Designing a nanobody against the ClpS adapter protein

How does a binder cover greasy side chains when they lie among charged groups that would rather stay in water? That is the problem at this site on ClpS, the ATP-dependent Clp protease adapter protein from a Chloroflexota bacterium. Its helices place methionine and leucine beside glutamate and aspartate, and a neighboring loop adds more acids and backbone groups in need of hydrogen bonds.

The target sequence is: MVESDVRLEVNREEETSVETERELELVVGPATGDRGRVLLHNDDVTTMDFVVFVLRSVFELSGERAEDVMLAAHLRGIAYVATYPLEEAKYRVGQAHALARAEGFPLTLTIEPED

The starting nanobody is: QVQLVESGGGLVQPGGSLRLSCAASGSISNVYLSGWYRQAPGKQRELVAHITRGGSTDYADSVKGRFTISRDNAKNTVYLQMNSLKPEDTAVYYCNEHRRKDGDDTIGFGSLEESWGQGTQVTVSS

Here is the predicted structure of the unmutated complex.
């Protein structure tokens, strides 16, 4: 249950936030948007193994679920990953982007408000 | 070069059943996603069902509870069991696969190759 799920909130980072802030165009607002839906975007460069690794390690999906999300993004261009409290979503997306950029991958995740 | 061959289509009365088969050439280990689509005259091709290599399935709302996708890895064949058929299920049914190129574990996840079968006609008519 993501609205109440236990998660690590020890980092609120800033730096991965450069890309996170650029991708959070509509999730920032008064503190009423308390949860964010994380979305994975397709690309032609990030390897399948790396996508699964990030989905498992940063977003804590099972291996089977991570592969399903990756394939959904392949098919539809975009796929739902998970929902978190907004600041946690920003942190996890920032971590994913930092890992990807360290490997030279353009992997991109965004956050949209939960309605 | 991967070839997908559908079979099992035909004419059936409303309420009847058909089982479609899609036999694939090539290595099963490279297949990430297999699916069935359908296209009625004058309409766009639409998703019917998918199955991932891990066995997860997804269905169009219009067929949930009536159709079942499955895969037999030993025969490299994907099936669509269609029960409780309705006239609106009349269409050409196509199977499709999304595959990784042989020998390349470094391709991007958007670069899976898509292959299509030739289609098999299903007609549901009294």
């Amino acid at each position: 249950m993501v609205e109440s799920d236990v998660r690590l909130e020890v980092n609120r980072e800033e730096e991965t936030s450069v890309e996170t802030e650029r991708e959070l165009e509509l999730v920032v607002g008064p503190a009423t948007g308390d949860r964010g839906r994380v979305l994975l975007h397709n690309d032609d460069v990030t390897t399948m193994d790396f996508v699964v690794f990030v989905l498992r390690s940063v977003f804590e999906l099972s291996g089977e679920r991570a592969e399903d999300v990756m394939l959904a993004a392949h098919l539809r261009g975009i796929a739902y990953v998970a929902t978190y409290p907004l600041e946690e979503a920003k942190y996890r997306v920032g971590q994913a982007h930092a890992l990807a950029r360290a490997e030279g991958f353009p992997l991109t995740l965004t956050i949209e408000p939960e309605d | 070069q991967v070839q997908l061959v559908e079979s099992g289509g035909g004419l059936v009365q409303p309420g009847g059943s058909l089982r479609l088969s899609c036999a694939a050439s090539g290595s099963i280990s490279n297949v990430y996603l297999s699916g069935w689509y359908r296209q009625a005259p004058g309409k766009q091709r639409e998703l019917v069902a998918h199955i991932t290599r891990g066995g997860s399935t997804d269905y169009a709302d219009s067929v949930k509870g009536r159709f079942t996708i499955s895969r037999d890895n030993a025969k490299n064949t994907v099936y669509l069991q269609m029960n409780s058929l309705k006239p609106e299920d009349t269409a050409v049914y196509y199977c499709n696969e999304h595959r990784r190129k042989d020998g390349d574990d470094t391709i991007g996840f958007g670069s899976l190759e898509e292959s299509w079968g030739q289609g098999t006609q299903v007609t549901v008519s009294s």

Residues are numbered sequentially along each chain, not by an antibody convention. Mutations always belong to the nanobody, whose binding loops are CDR1, CDR2 and CDR3. All structures and binding outcomes here come from computation, not experiment.

1. What does F109->L do to CDR3, where the phenylalanine ring nestles among target residues including L40, M48, V51, M70 and L107? Prediction: affinity falls sharply, and the starting design remains the current lead. The variant cannot be placed reliably on the target. Leucine is also hydrophobic, so the likely problem is that it lacks the size and flat shape to fill this pocket.

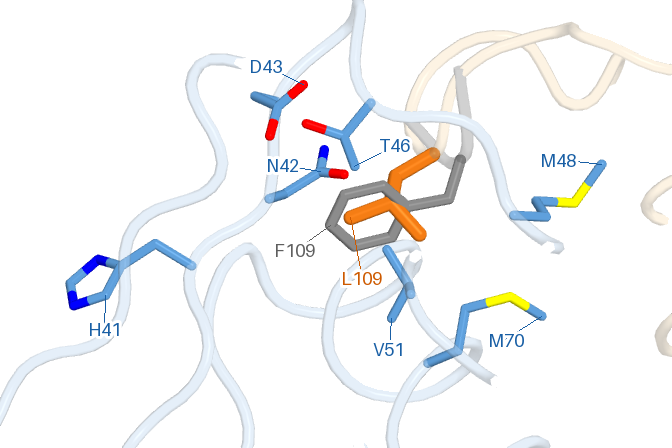
F109->L is shown near target M48, V51 and M70, with the old side chain gray, the new one orange and target residues blue. In every panel, a dashed line is a polar contact in that particular model; the text counts only contacts that most of the models share.

2. Next door, G108 only grazes the target loop from D43 to T47. How does G108->H fare? Prediction: the variant is expected to be a much weaker binder and is dropped. No dependable binding geometry emerges. The ring may crowd the target loop or disturb the turn that presents the nanobody's F109.

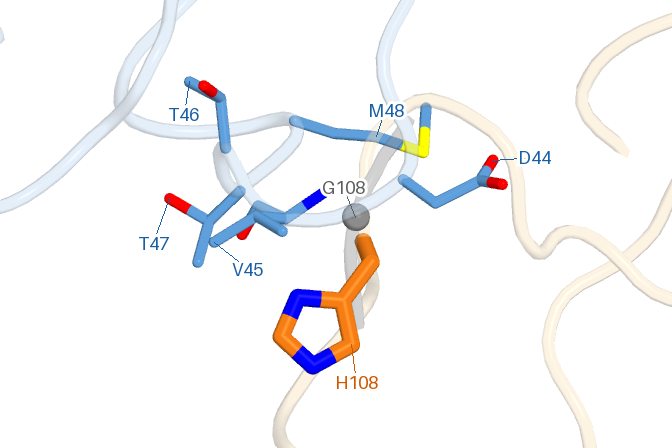
G108->H is shown beside the target stretch from D44 to M48.

3. The nanobody's F109 occupies its pocket, while L112, also in CDR3, leans on target M48 and H74. What follows from F109->R + L112->N? Prediction: the pair is far inferior by the score and is discarded. Its placement is too uncertain to give contacts. Burying a charge in a largely nonpolar pocket is probably costly, although the loss of leucine could also contribute.

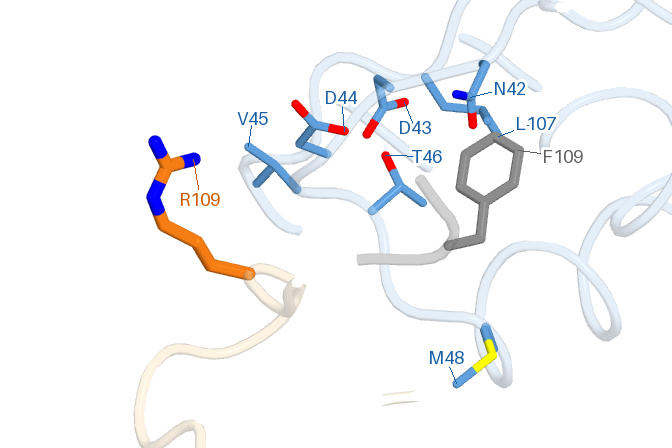
F109->R is shown near target T46, M48 and L107, with the variant laid onto the earlier design's pose.

4. In CDR1, Y32 rests against target M48, E67 and L71, and in CDR3 the backbone of G110 hydrogen-bonds to target N42 and D43. What about Y32->F + G110->I? Prediction: affinity is much lower, so the current lead stands. There is no trustworthy model of the complex. A branched side chain might obstruct the close backbone approach, but this trial cannot separate the mutations.

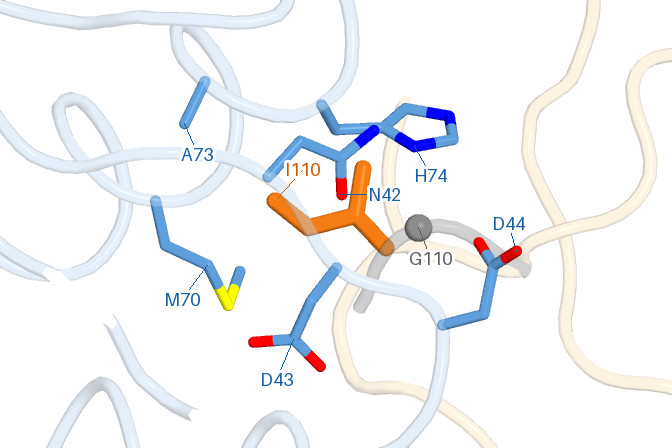
G110->I is shown with target N42, D43, D44 and H74.

5. G54 in CDR2 makes only faint contact with target E64 and E67. What does G54->N change? Prediction: affinity rises, and this variant becomes the current lead. The asparagine lies against target E64 and D68, hydrogen-bonding to the E64 backbone and to E67 and D68. The nanobody's T52 also gains contact with target D68. A neutral amide probably suits this acidic patch because it donates hydrogen bonds without adding negative charge.

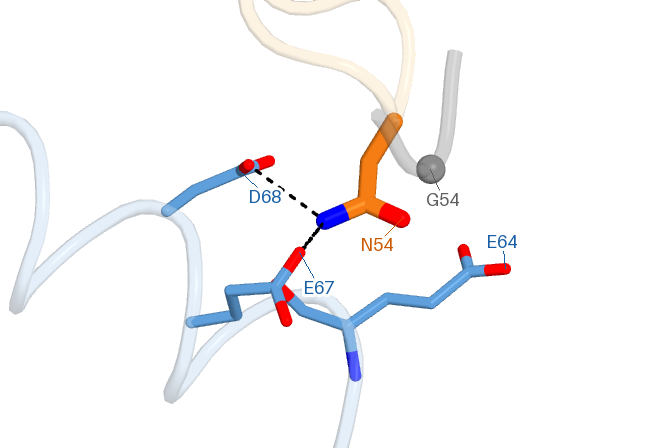
G54->N is shown with target E64, E67 and D68.

6. How does Y32->F + K101->R compare, given that Y32 touches target M48, E67 and L71, while K101 in CDR3 has no lasting contact? Prediction: the pair is superior by the score, and both mutations join the current lead. F32 keeps the same partners, and R101 finds no steady one, so the contacts do not explain the gain. The tyrosine hydroxyl looks dispensable, which casts suspicion on G110->I in trial 4.

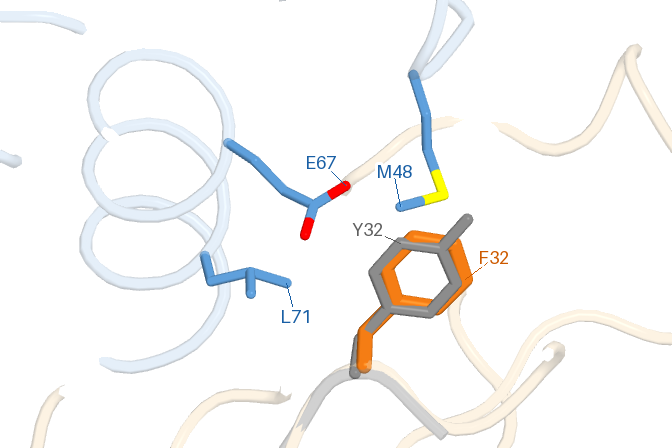
Y32->F is shown with target M48, E67 and L71.

7. In the current lead, L33 of CDR1 just brushes target L75, and the nanobody's G108 skims the target loop. What comes of L33->I + G108->A? Prediction: this is expected to be a stronger binder, and both mutations are carried forward. I33 meets target L71 and L75, and A108 meets target D44 and V45. The nanobody's H98 now reaches target L75, and its I107 gains packing and a backbone hydrogen bond with target M48. However, R100 loses a salt bridge to target D49, and S111 a hydrogen bond to target D44. Closer nonpolar fit plausibly outweighs these losses, though neither mutation can be credited alone.

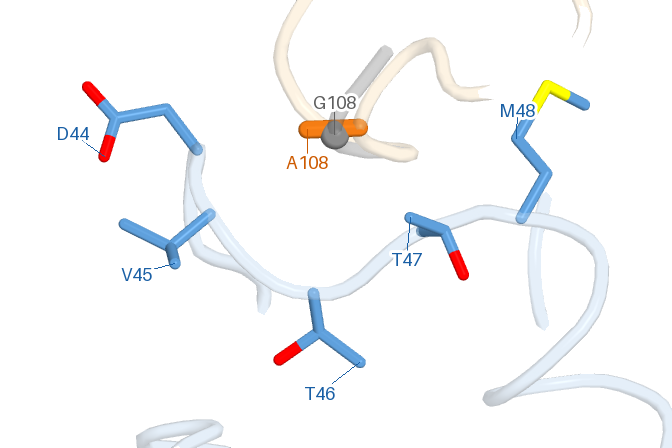
G108->A is shown along target residues D44 to M48.

8. T52 in CDR2 hydrogen-bonds to target D68 and touches both it and L71, while the nanobody's I107 sits against target M48. What is the effect of T52->I + I107->F? Prediction: affinity falls steeply, and neither mutation is kept. I52 retains the packing but cannot make the hydrogen bond. F107 keeps its backbone bond to target M48 but no longer nestles against it. Either loss could matter.

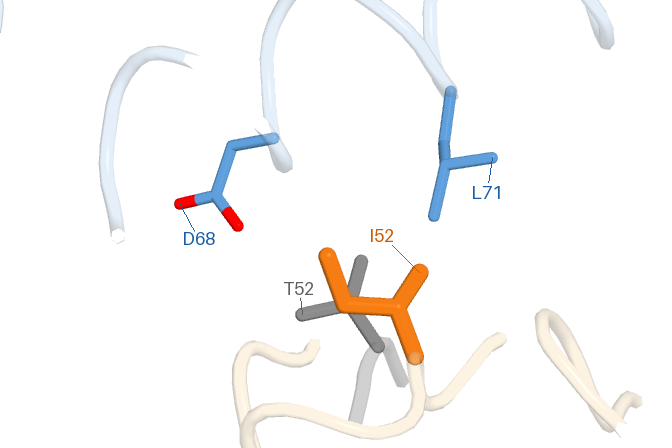
T52->I is shown with target D68 and L71.

9. The nanobody's I33 spans target L71 and L75, and S56 in CDR2 hardly reaches target D68. Where does I33->F + S56->I lead? Prediction: the variant is expected to be a far weaker binder and is set aside. F33 holds only target L75. I56 presses on target D68, while N54 loses its packing there. The ring may fit the leucines poorly, and a greasy side chain may be an awkward neighbor for the acid.

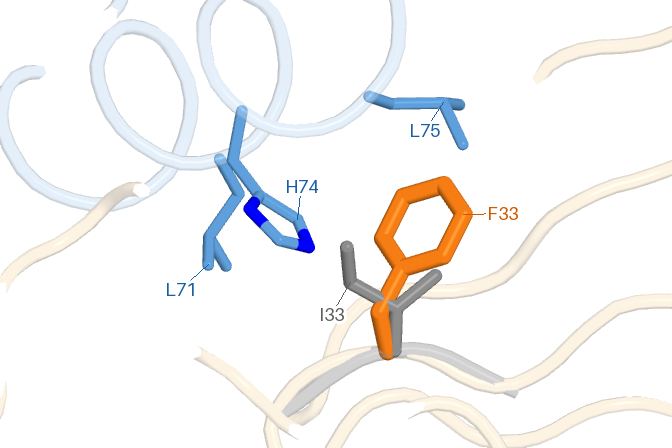
I33->F is shown with target L71, H74 and L75.

10. What if the same serine, at the fringe of target D68, changes alone through S56->H? Prediction: affinity is about the same, and the current lead is retained. Histidine makes similarly slight contact with target D68, which suggests that neither side chain contributes much here.

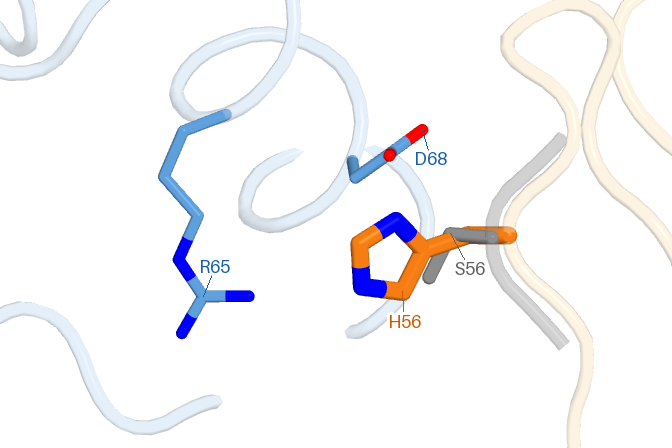
S56->H is shown with target R65 and D68.

11. The nanobody's I107 and G110 form backbone hydrogen bonds with target M48 and D43, respectively. How does the interface respond to I107->P + G110->L? Prediction: the pair is far inferior by the score and is rejected. P107 preserves the contacts with target M48. L110 lies against target N42, D43 and D44, but its backbone bond is gone. This points toward the loss of glycine, although proline could also strain CDR3.

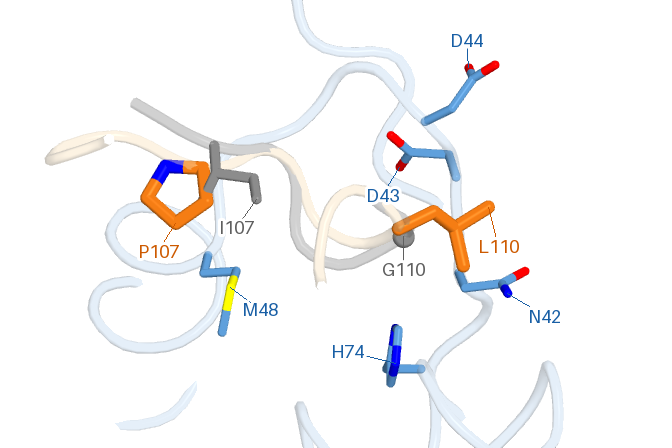
I107->P + G110->L is shown with target N42, D43, D44 and M48.

12. What happens when I33->Q puts an amide where isoleucine touches target L71 and L75? Prediction: affinity is lower, so isoleucine stays. Glutamine hydrogen-bonds to the backbone of target L71 but gives up the nonpolar contacts, and the nanobody's H98 loses touch with target L75. The new bond apparently does not repay the cost of uncovering the leucines.

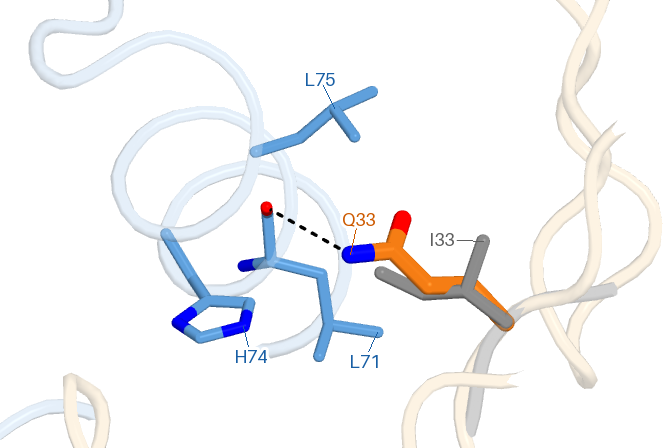
I33->Q is shown with target L71, H74 and L75.

13. With T52 hydrogen-bonded to target D68 and A108 tucked against target D44 and V45, what does T52->I + A108->H bring? Prediction: affinity falls a long way, leaving the current lead in place. I52 again forfeits the hydrogen bond. H108 touches target V45 and bonds to its backbone, but leaves D44. Each substituted residue has appeared in an earlier poor variant, so both may share the blame.

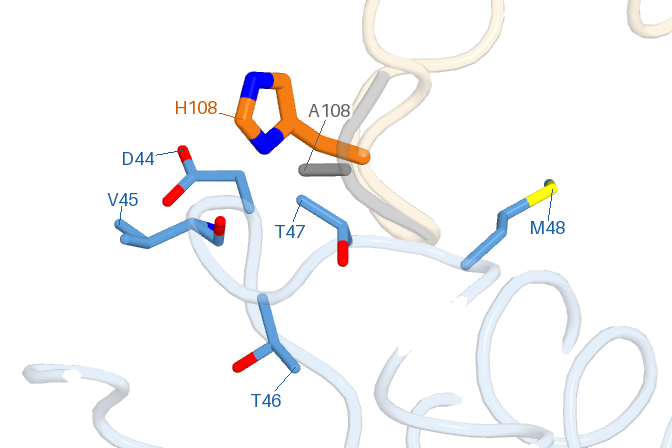
A108->H is shown along target residues D44 to M48.

14. H98 in CDR3 hydrogen-bonds to target H74 and lies against both H74 and L75. How does H98->Q perform? Prediction: it is expected to be a weaker binder, and histidine is kept. Glutamine preserves the hydrogen bond but loses the packing, while the nanobody's R100 regains its salt bridge to target D49. The ring seems to supply a contact surface that these polar interactions cannot replace.

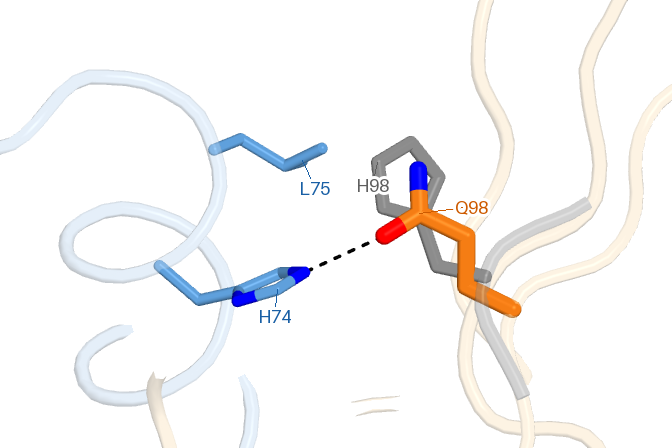
H98->Q is shown with target H74 and L75.

15. The nanobody's S56 scarcely meets target D68, whereas L112 rests on target M48 and H74. What results from S56->D + L112->I? Prediction: affinity is far lower, and the pair is dropped. I112 keeps the same partners, but D56 brings its negative charge up against target D68, and F32 loses contact with target E67. Repulsion is a likely cause, though the altered branching at position 112 cannot be ruled out.

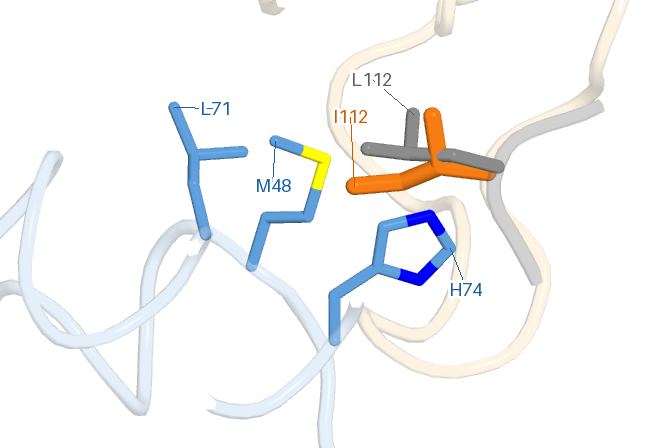
L112->I is shown with target M48, L71 and H74.

16. D58 in CDR2 forms a salt bridge with target R76, and G110 bonds to the backbone of target D43. What should we expect of D58->W + G110->R? Prediction: the variant is greatly inferior by the score and is not adopted. W58 leans on target R76 and R110 on target D44, but both original polar links vanish. New contacts elsewhere, including a hydrogen bond from the nanobody's H50 to target R76, seem unable to compensate.

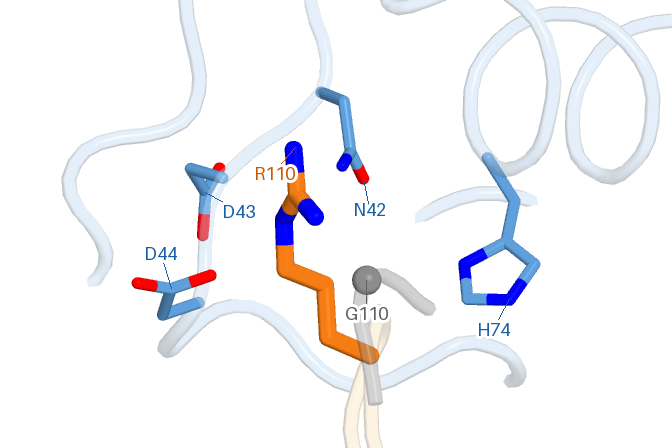
G110->R is shown with target N42, D43, D44 and H74.

17. In CDR3, D105 lies at the edge of target D49, and L112 covers target M48 and H74. What does D105->N + L112->N do? Prediction: affinity falls markedly, and the current lead is unchanged. N105 settles against target D49. N112 hydrogen-bonds to target H74 but loses leucine's packing, and the nanobody's H98 also loses its packing with that histidine. The missing nonpolar cover is the likelier cause, although the mutations are not tested separately.

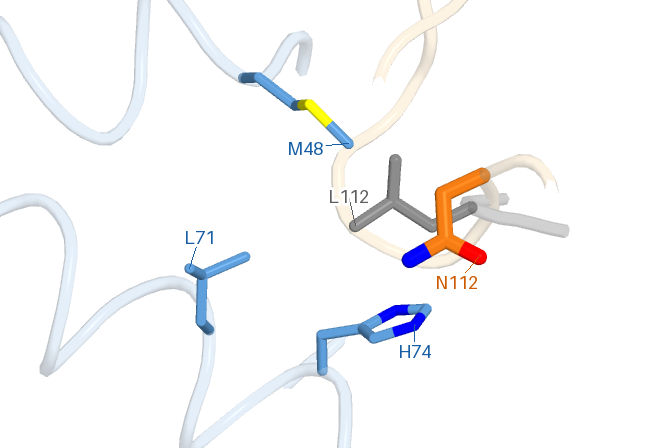
L112->N is shown with target M48, L71 and H74.

The best design overall comes from trial 7 and carries Y32->F + L33->I + G54->N + K101->R + G108->A. Its predicted affinity is far higher than that of the start, and its interface is modelled with confidence.

Its sequence is: QVQLVESGGGLVQPGGSLRLSCAASGSISNVFISGWYRQAPGKQRELVAHITRNGSTDYADSVKGRFTISRDNAKNTVYLQMNSLKPEDTAVYYCNEHRRRDGDDTIAFGSLEESWGQGTQVTVSS

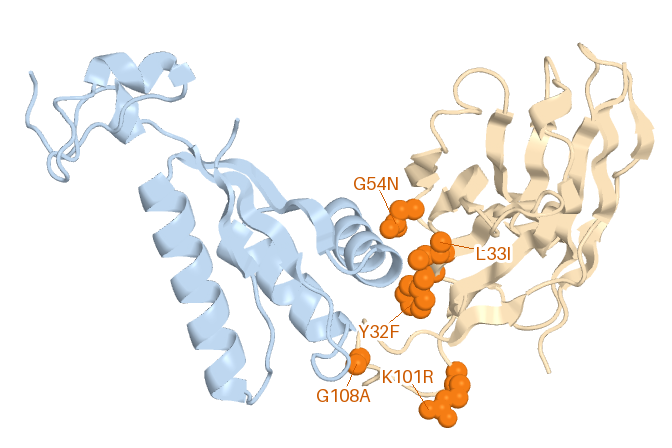
The final complex is shown with the target pale blue, the nanobody pale orange and the side chains that differ from the start as orange spheres.

What does this target want from a binder? In CDR3, the predictions favor phenylalanine at 109, filling the pocket around target M48, V51 and M70, with small neighbors: alanine at 108 and glycine at 110. Backbone hydrogen bonds from nanobody positions 107, 109 and 110 fasten this segment to the target. Around it, they favor covering target M48, L71, H74 and L75 with the nanobody's nonpolar F32, I33, I107 and L112, together with the ring of H98.

In CDR2, the predictions favor polar partners. T52 and N54 offer hydrogen bonds to the acidic helix, R53 pairs with target E67, and D58 pairs with target R76. On the nanobody, they argue against leucine at 109, histidine at 108 and glutamine at 33 or 98. On the less direct evidence of paired mutations, they also discourage bulk at 110, isoleucine at 52, an acid at 56 and asparagine at 112. Where the target is greasy, the predictions favor keeping a close nonpolar fit over trading it for a hydrogen bond.